User: The target is thymidine kinase: MGNGLYYYYGSMSSGKSTSLLQTAFNYKEKGYEVLIYTSALDDRYGVGKVTSRIGIDADAIIIPKDNITVLNDAKISMISNQIKAIFVDECQFLSAEQVDILGSIVDEYDISVFCYGIRTDFESNLFSGSKRLFEISDKIEELRNICQCGKKAIMNARLVDSTEQVLIGGNDVYQSMCRKCYRNYLNKKA

The starting design is a 90-residue minibinder: GEEERKALFARVEAYRDELREQVAKLIAKVRANPSLSEEVKRAKIRAYEFVLKLIEIILDAFAKGKLSLEETIEYYEHVKEHFEYLLKAQ

The two are predicted to dock like this:
Amino acid sequence: MGNGLYYYYGSMSSGKSTSLLQTAFNYKEKGYEVLIYTSALDDRYGVGKVTSRIGIDADAIIIPKDNITVLNDAKISMISNQIKAIFVDECQFLSAEQVDILGSIVDEYDISVFCYGIRTDFESNLFSGSKRLFEISDKIEELRNICQCGKKAIMNARLVDSTEQVLIGGNDVYQSMCRKCYRNYLNKKA
Amino acid sequence: GEEERKALFARVEAYRDELREQVAKLIAKVRANPSLSEEVKRAKIRAYEFVLKLIEIILDAFAKGKLSLEETIEYYEHVKEHFEYLLKAQ
Repeated sequence: MGNGLYYYYGSMSSGKSTSLLQTAFNYKEKGYEVLIYTSALDDRYGVGKVTSRIGIDADAIIIPKDNITVLNDAKISMISNQIKAIFVDECQFLSAEQVDILGSIVDEYDISVFCYGIRTDFESNLFSGSKRLFEISDKIEELRNICQCGKKAIMNARLVDSTEQVLIGGNDVYQSMCRKCYRNYLNKKA
Repeated sequence: GEEERKALFARVEAYRDELREQVAKLIAKVRANPSLSEEVKRAKIRAYEFVLKLIEIILDAFAKGKLSLEETIEYYEHVKEHFEYLLKAQ
């Protein structure tokens, strides 16, 4: 139960952001400081939609697409010895290099990094961040969600006719499904 | 030596003062921008404030002898690059 790189994944609407905020609150309640990040889909702050709600706790720092400067500068925060954990929402959008930097922070500063995100896109292929997190995380945990049929939801079906890997949207664009319902949905669209 | 440390501290301190002024102007622009949601405004403001926090951490640690000259220069340059990135990204 030491410090480590942790990856929590789940389908859309599996409560990932709520779980992140609860754990962050637990650290703050004990008098520790934390850093909260969310990844962005482009290199501009606040342009485009962030798919998670960082909600009332507006302490999140945006990691622009492929940017390593924001993450490397987190190391400066460790000098104060007040930071005990880092949280990263929407971690599927991270590059492999960004994930590797998060791992190096765990190793160099002996703190925990908690990454939250989905694992696969609407065509059931891994996102880049998800792939790297599966490769190097100390612990990987699935957050459960339920398909409309009652089975475990593990896929994210896109409800609109877009072929881009990344399309920002909520329940009007995506629906969590078990593998069987996901396959049936794709067959109907074809 | 001691003269090099004093010169570096003064240089980083001058940058911190300049950064405070620039960040204040950026925050005012963000708050006044009607095209931005409140969530986006808060995220941008926090990014600017985080950079200020980093330079203050560097100054404090250097003054306390927790950072070498080389480490201070490295971190100072990283903060400068980070802020320049934020300026380009707005």

How does it sit on the target?

Model: Every structure and binding effect here is a computational prediction, not a measurement. The binder mainly uses its second and third helices. Its Leu54, Ile57, Ile58, Leu67 and Tyr75 cover a hydrophobic patch formed by target Ile76 and Ile79, and its His82 hydrogen-bonds to target Asp73. Binder Phe50 and Arg46 reach the target's strands, while Ala47, Leu86 and Ala89 meet Tyr45 in a target loop. This design is the reference until a candidate outranks it.

User: What do the binder substitutions Ala47Gly, Glu49Arg and Tyr75Phe do together?

Model: Predicted affinity decreases. In the reference, Ala47 touches target Tyr45, Tyr75 covers the hydrophobic patch, and Glu49 has no stable partner. Glycine may loosen helix 2, but the candidate has no reliable pose to show the cause.

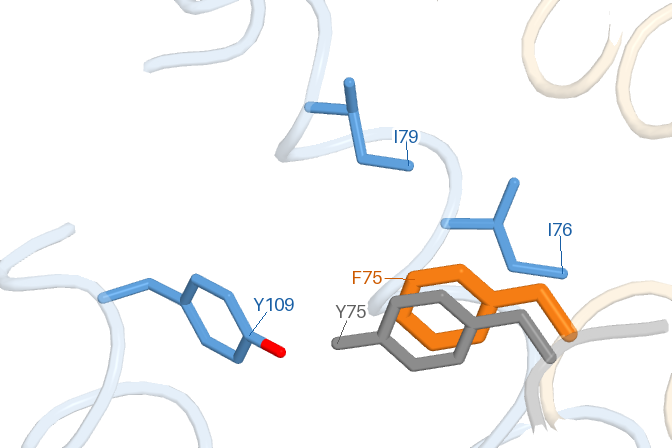
Tyr75Phe, with the old side chain in gray, the new one in orange, and target Ile76, Ile79 and Tyr109 in blue. Each close-up shows one of several predicted models, with close polar atoms joined by dashes; the discussion ignores those that don't recur across predictions.

User: What about His78Met?

Model: It ranks worse. His78, on helix 3, only grazes target Thr69 and Asp73, and the methionine cannot be placed with confidence, so the contacts leave this unexplained.

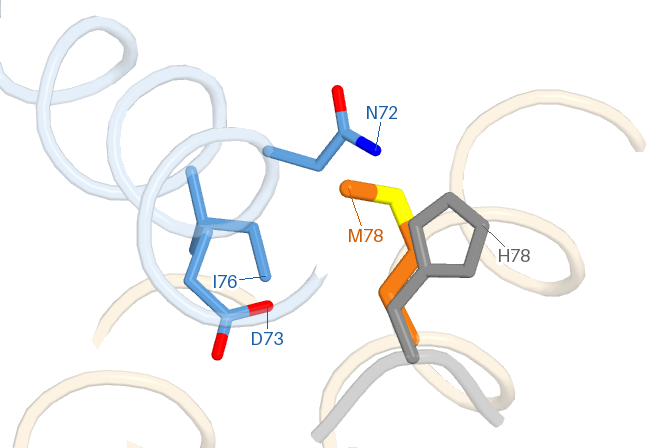
His78Met beside target Asn72, Asp73 and Ile76.

User: And Leu54Met, Ile57Val and Tyr75Phe?

Model: This candidate is predicted to bind far worse. All three original residues rest on target Ile76, and the pose becomes uncertain once they change. The replacements are also hydrophobic, suggesting that shape matters here.

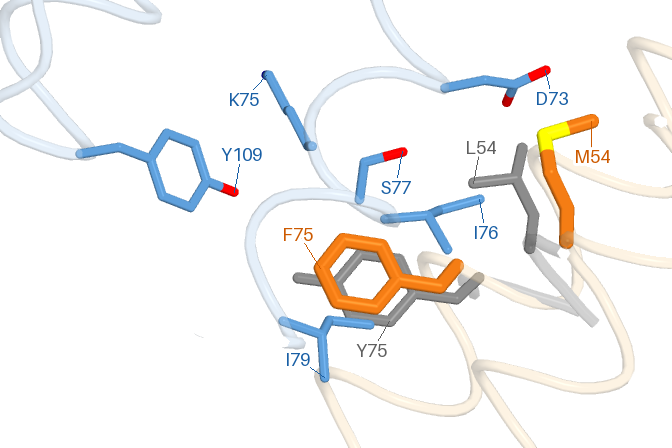
Tyr75Phe and Leu54Met near target Asp73, Ile76 and Ile79.

User: How does Arg46Trp with Leu67Val fare?

Model: The pair is expected to reduce affinity. Arg46 forms a salt bridge with target Asp59, and the binder's loop residue Leu67 leans on target Ile79. No dependable pose emerges, but the lost charge or valine's shorter reach could be responsible.

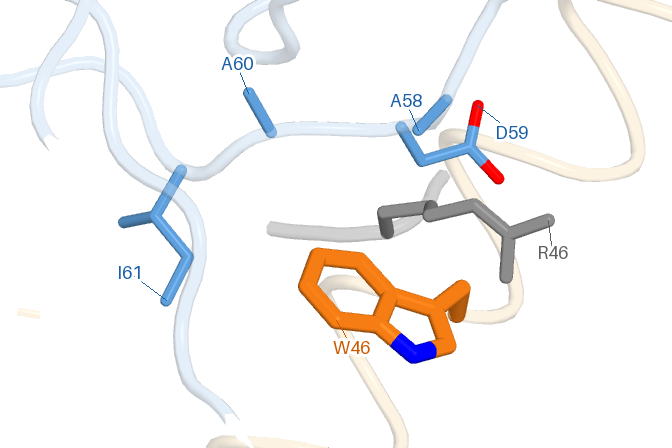
Arg46Trp beside target Asp59, Ala60 and Ile61.

User: What happens with Leu54Glu?

Model: Predicted affinity decreases sharply. Leu54, on helix 2, lies against target Asp73 and Ile76. The new pose is unresolved, but a carboxylate there would probably repel the aspartate and be costly to bury.

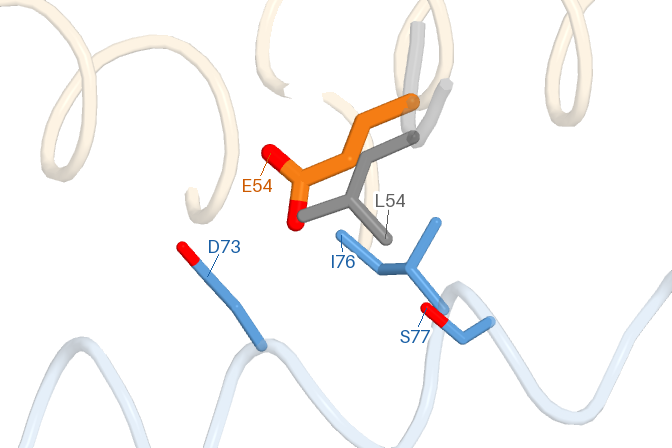
Leu54Glu with target Asp73, Ile76 and Ser77.

User: And Phe50Asp?

Model: It ranks about the same, so the reference stays. The ring's packing against target Leu35 and Ile61 gives way to a faint contact with target Val47. The binder shifts, losing contacts with target Gly46 and Asp59, while its Lys44 and Tyr48 make new hydrogen bonds to target Tyr45. These changes may offset one another.

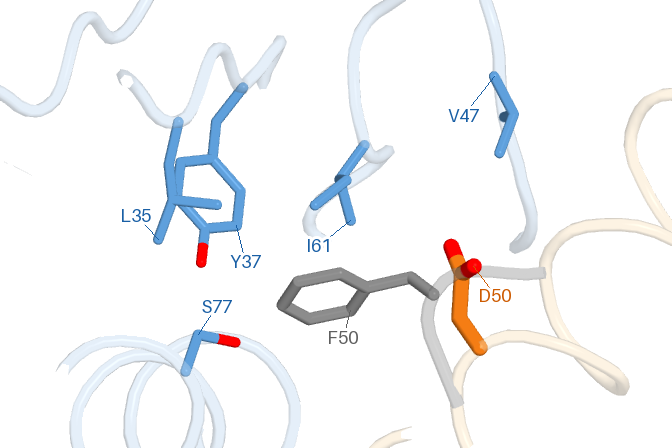
Phe50Asp among target Leu35, Val47 and Ile61.

User: What about Ala43Arg with His78Met?

Model: The candidate is predicted to bind worse and has no trustworthy pose. Ala43 sits against target Ile62, where arginine may be too large, but His78Met is already unfavorable alone, so arginine's share is unclear.

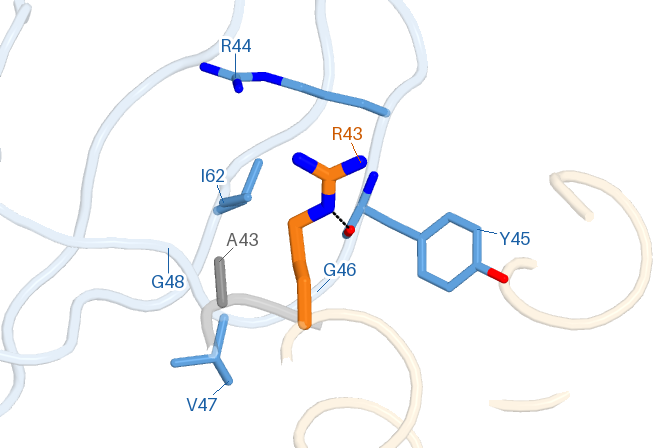
Ala43Arg near target Tyr45, Gly48 and Ile62.

User: What does Leu86Asn do?

Model: It is expected to reduce affinity greatly. Leu86, late in helix 3, rests against target Tyr45. The candidate's placement is uncertain, but a polar amide plausibly covers that ring less well.

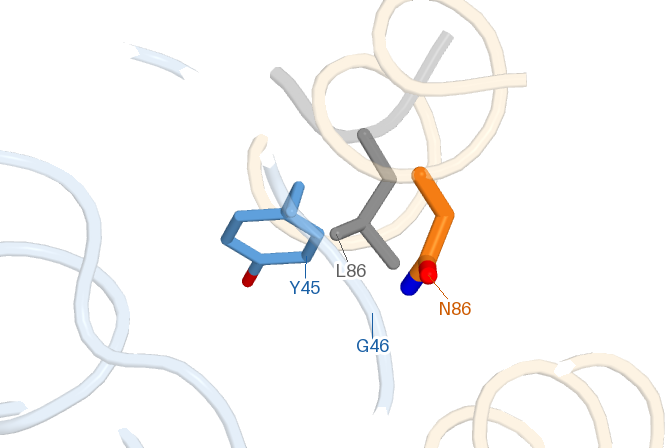
Leu86Asn beside target Tyr45 and Gly46.

User: How about Leu54Lys, Ala61Trp and His78Ser?

Model: Together they rank far worse, with no convincing pose. Lysine puts a charge where leucine meets target Ile76, tryptophan adds bulk where alanine brushes target Ile79, and serine shortens a side chain near target Thr69. Any of these could contribute.

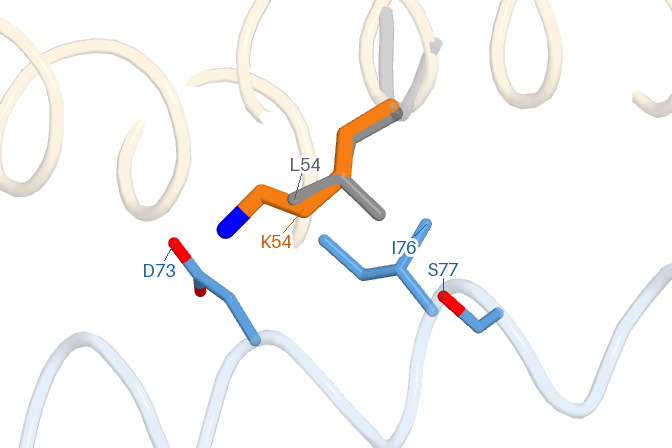
Leu54Lys laid onto the reference pose, with target Asp73, Ile76 and Ser77.

User: And Leu54Gln?

Model: Predicted affinity increases, and this becomes the reference. Glutamine keeps leucine's packing against target Asp73 and Ile76, and adds hydrogen bonds to target Ser77 and to both the side chain and backbone of Asp73. Unlike glutamate, its neutral amide can donate hydrogen bonds, which likely explains their opposite outcomes. Binder Tyr75 also gains a hydrogen bond to target Tyr109, and His78 settles against target Asn72.

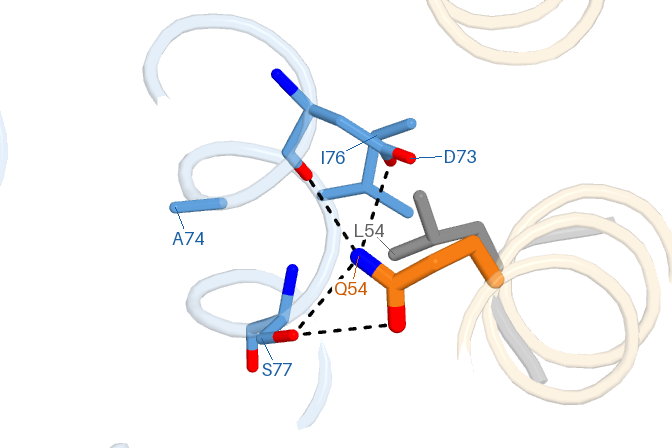
Leu54Gln with target Asp73, Ile76 and Ser77.

User: What do Leu67Asp and Val79Met do?

Model: The pair is predicted to bind much worse. Leu67 covers target Ile79, while binder Val79 lightly touches target Asp73 and Ile76. Charge on the hydrophobic patch or crowding by methionine could be to blame, though the new pose is too uncertain to tell.

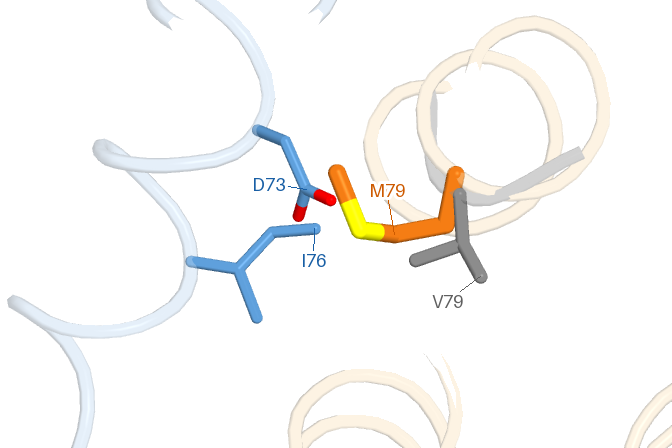
Val79Met laid onto the reference pose, with target Asp73 and Ile76.

User: What about Val40Asp, His78Met and Tyr85Leu?

Model: This candidate ranks better, and all three carry forward. Binder position 85 moves from target Pro64 and Asn67 to Tyr45, whose ring may suit leucine. That tyrosine also gains a hydrogen bond with binder His82, while its backbone loses one with binder Lys44. Position 78 keeps its contact with target Asn72, and position 40 has no steady partner either way. No substitution can be credited alone, and His78Met, unfavorable earlier, may simply be tolerated here.

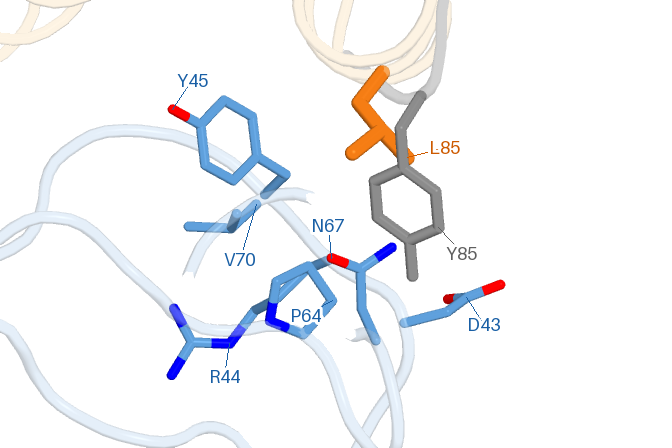
Tyr85Leu among target Tyr45, Pro64 and Asn67.

User: And Asp40Val with Lys44Arg?

Model: They are expected to enhance affinity, giving a new reference. Neither old residue has a stable contact, whereas the restored Val40 grazes target Gly48 and Val50, and Arg44 brushes target Val47. Binder Glu39 trades a salt bridge with target Lys49 for packing against Val50 and Ile56, and binder His82 loses its bond to target Tyr45. These mixed changes do not clearly explain the gain.

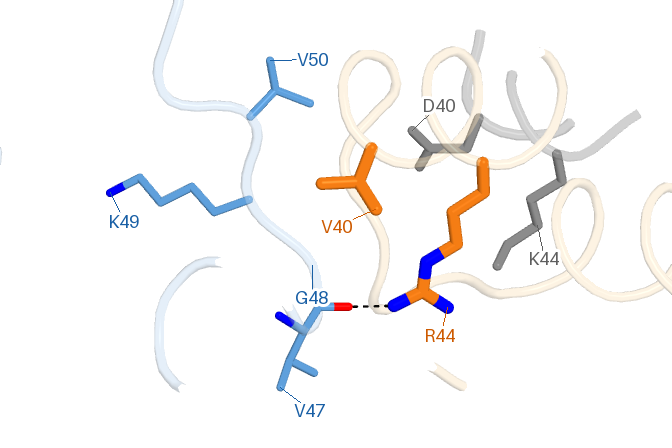
Lys44Arg and Asp40Val near target Val47, Gly48 and Val50.

User: How do Phe50Tyr and Tyr75Phe fare?

Model: Predicted affinity decreases steeply. Position 50 still meets target Ile61, and position 75 still covers the hydrophobic patch, now touching target Lys75 too. Binder His82 exchanges target Val70 for Tyr45. Adding one hydroxyl and removing another may be costly, but the contacts do not account for so large a drop.

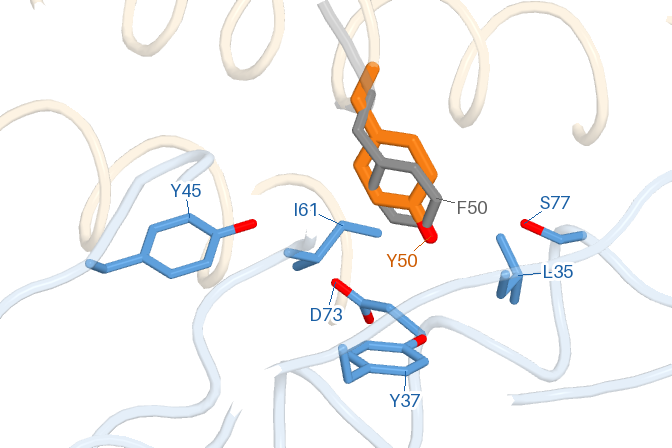
Phe50Tyr among target Leu35, Tyr37 and Ile61.

User: What about Arg46Asp, Ala47Glu and Ile57Phe?

Model: This candidate ranks far worse and cannot be reliably placed. Arg46 pairs with target Asp59 and hydrogen-bonds to the backbone of target Gly55 and Ala58, so aspartate there may be repelled. Glutamate brings charge near target Ile61, and phenylalanine could crowd target Ile76 and Ile79, where Ile57 fits.

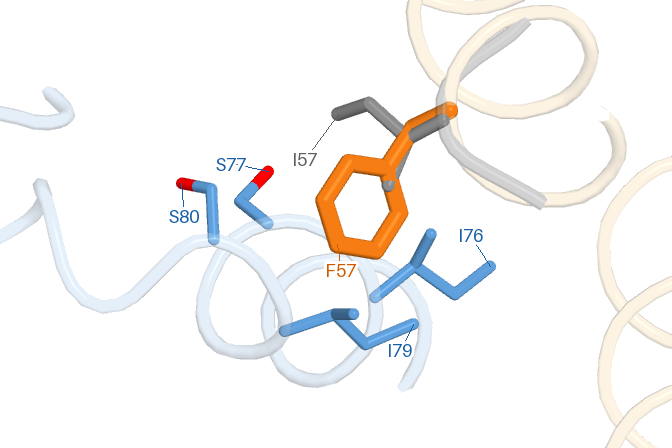
Ile57Phe laid onto the reference pose, with target Ile76, Ile79 and Ser80.

User: And Arg46Phe, Met78Leu and Glu81Lys?

Model: The candidate is predicted to bind better and becomes the reference. Phe46 gives up arginine's salt bridge and hydrogen bonds to lie along target Asp59, Ala60 and Ile61. Leu78 keeps target Asn72 and adds Thr69, which Lys81 touches more lightly than glutamate does. Binder Glu39 returns to its salt bridge with target Lys49. Broader packing may outweigh the lost polar bonds, though no substitution is isolated.

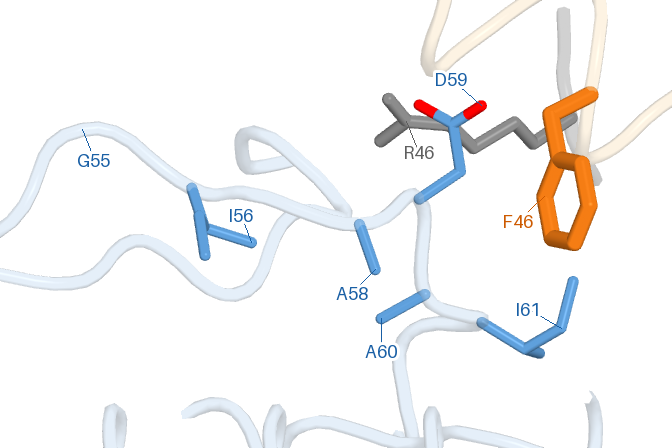
Arg46Phe beside target Asp59, Ala60 and Ile61.

User: Which design is best overall?

Model: That last candidate, which ranks far better than the start and has a confidently predicted interface. It carries Lys44Arg, Arg46Phe, Leu54Gln, His78Leu, Glu81Lys and Tyr85Leu.

Its sequence is: GEEERKALFARVEAYRDELREQVAKLIAKVRANPSLSEEVKRARIFAYEFVLKQIEIILDAFAKGKLSLEETIEYYELVKKHFELLLKAQ

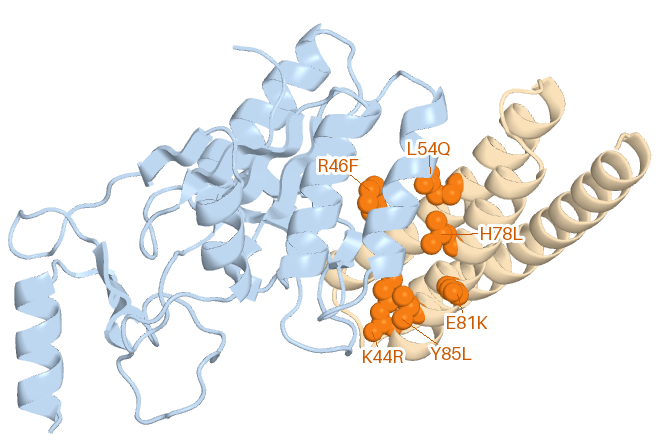
The final complex, with the target in pale blue, the binder in pale orange, and side chains that differ from the start as orange spheres.

User: What does this target want from a binder?

Model: The predictions favor hydrophobic cover for target Ile76 and Ile79, supplied by binder Ile57, Ile58, Leu67 and Tyr75. Beside that patch, they favor hydrogen-bonding partners for target Asp73: binder His82 and especially the neutral Gln54, which also reaches target Ser77 and is the only gain traced to a single substitution.

Combined substitutions support binder Phe46 alongside Phe50 at target Ile61, and Leu78 against target Thr69 and Asn72. Binder Arg44 and Ala89 flank target Tyr45, and Glu39 pairs with target Lys49.

On the binder, the predictions argue against glutamate at 54 and asparagine at 86. With less certainty, since these come only in combinations, they also disfavor acidic residues at 46, 47 and 67, resizing Ile57, and removing the hydroxyl of Tyr75.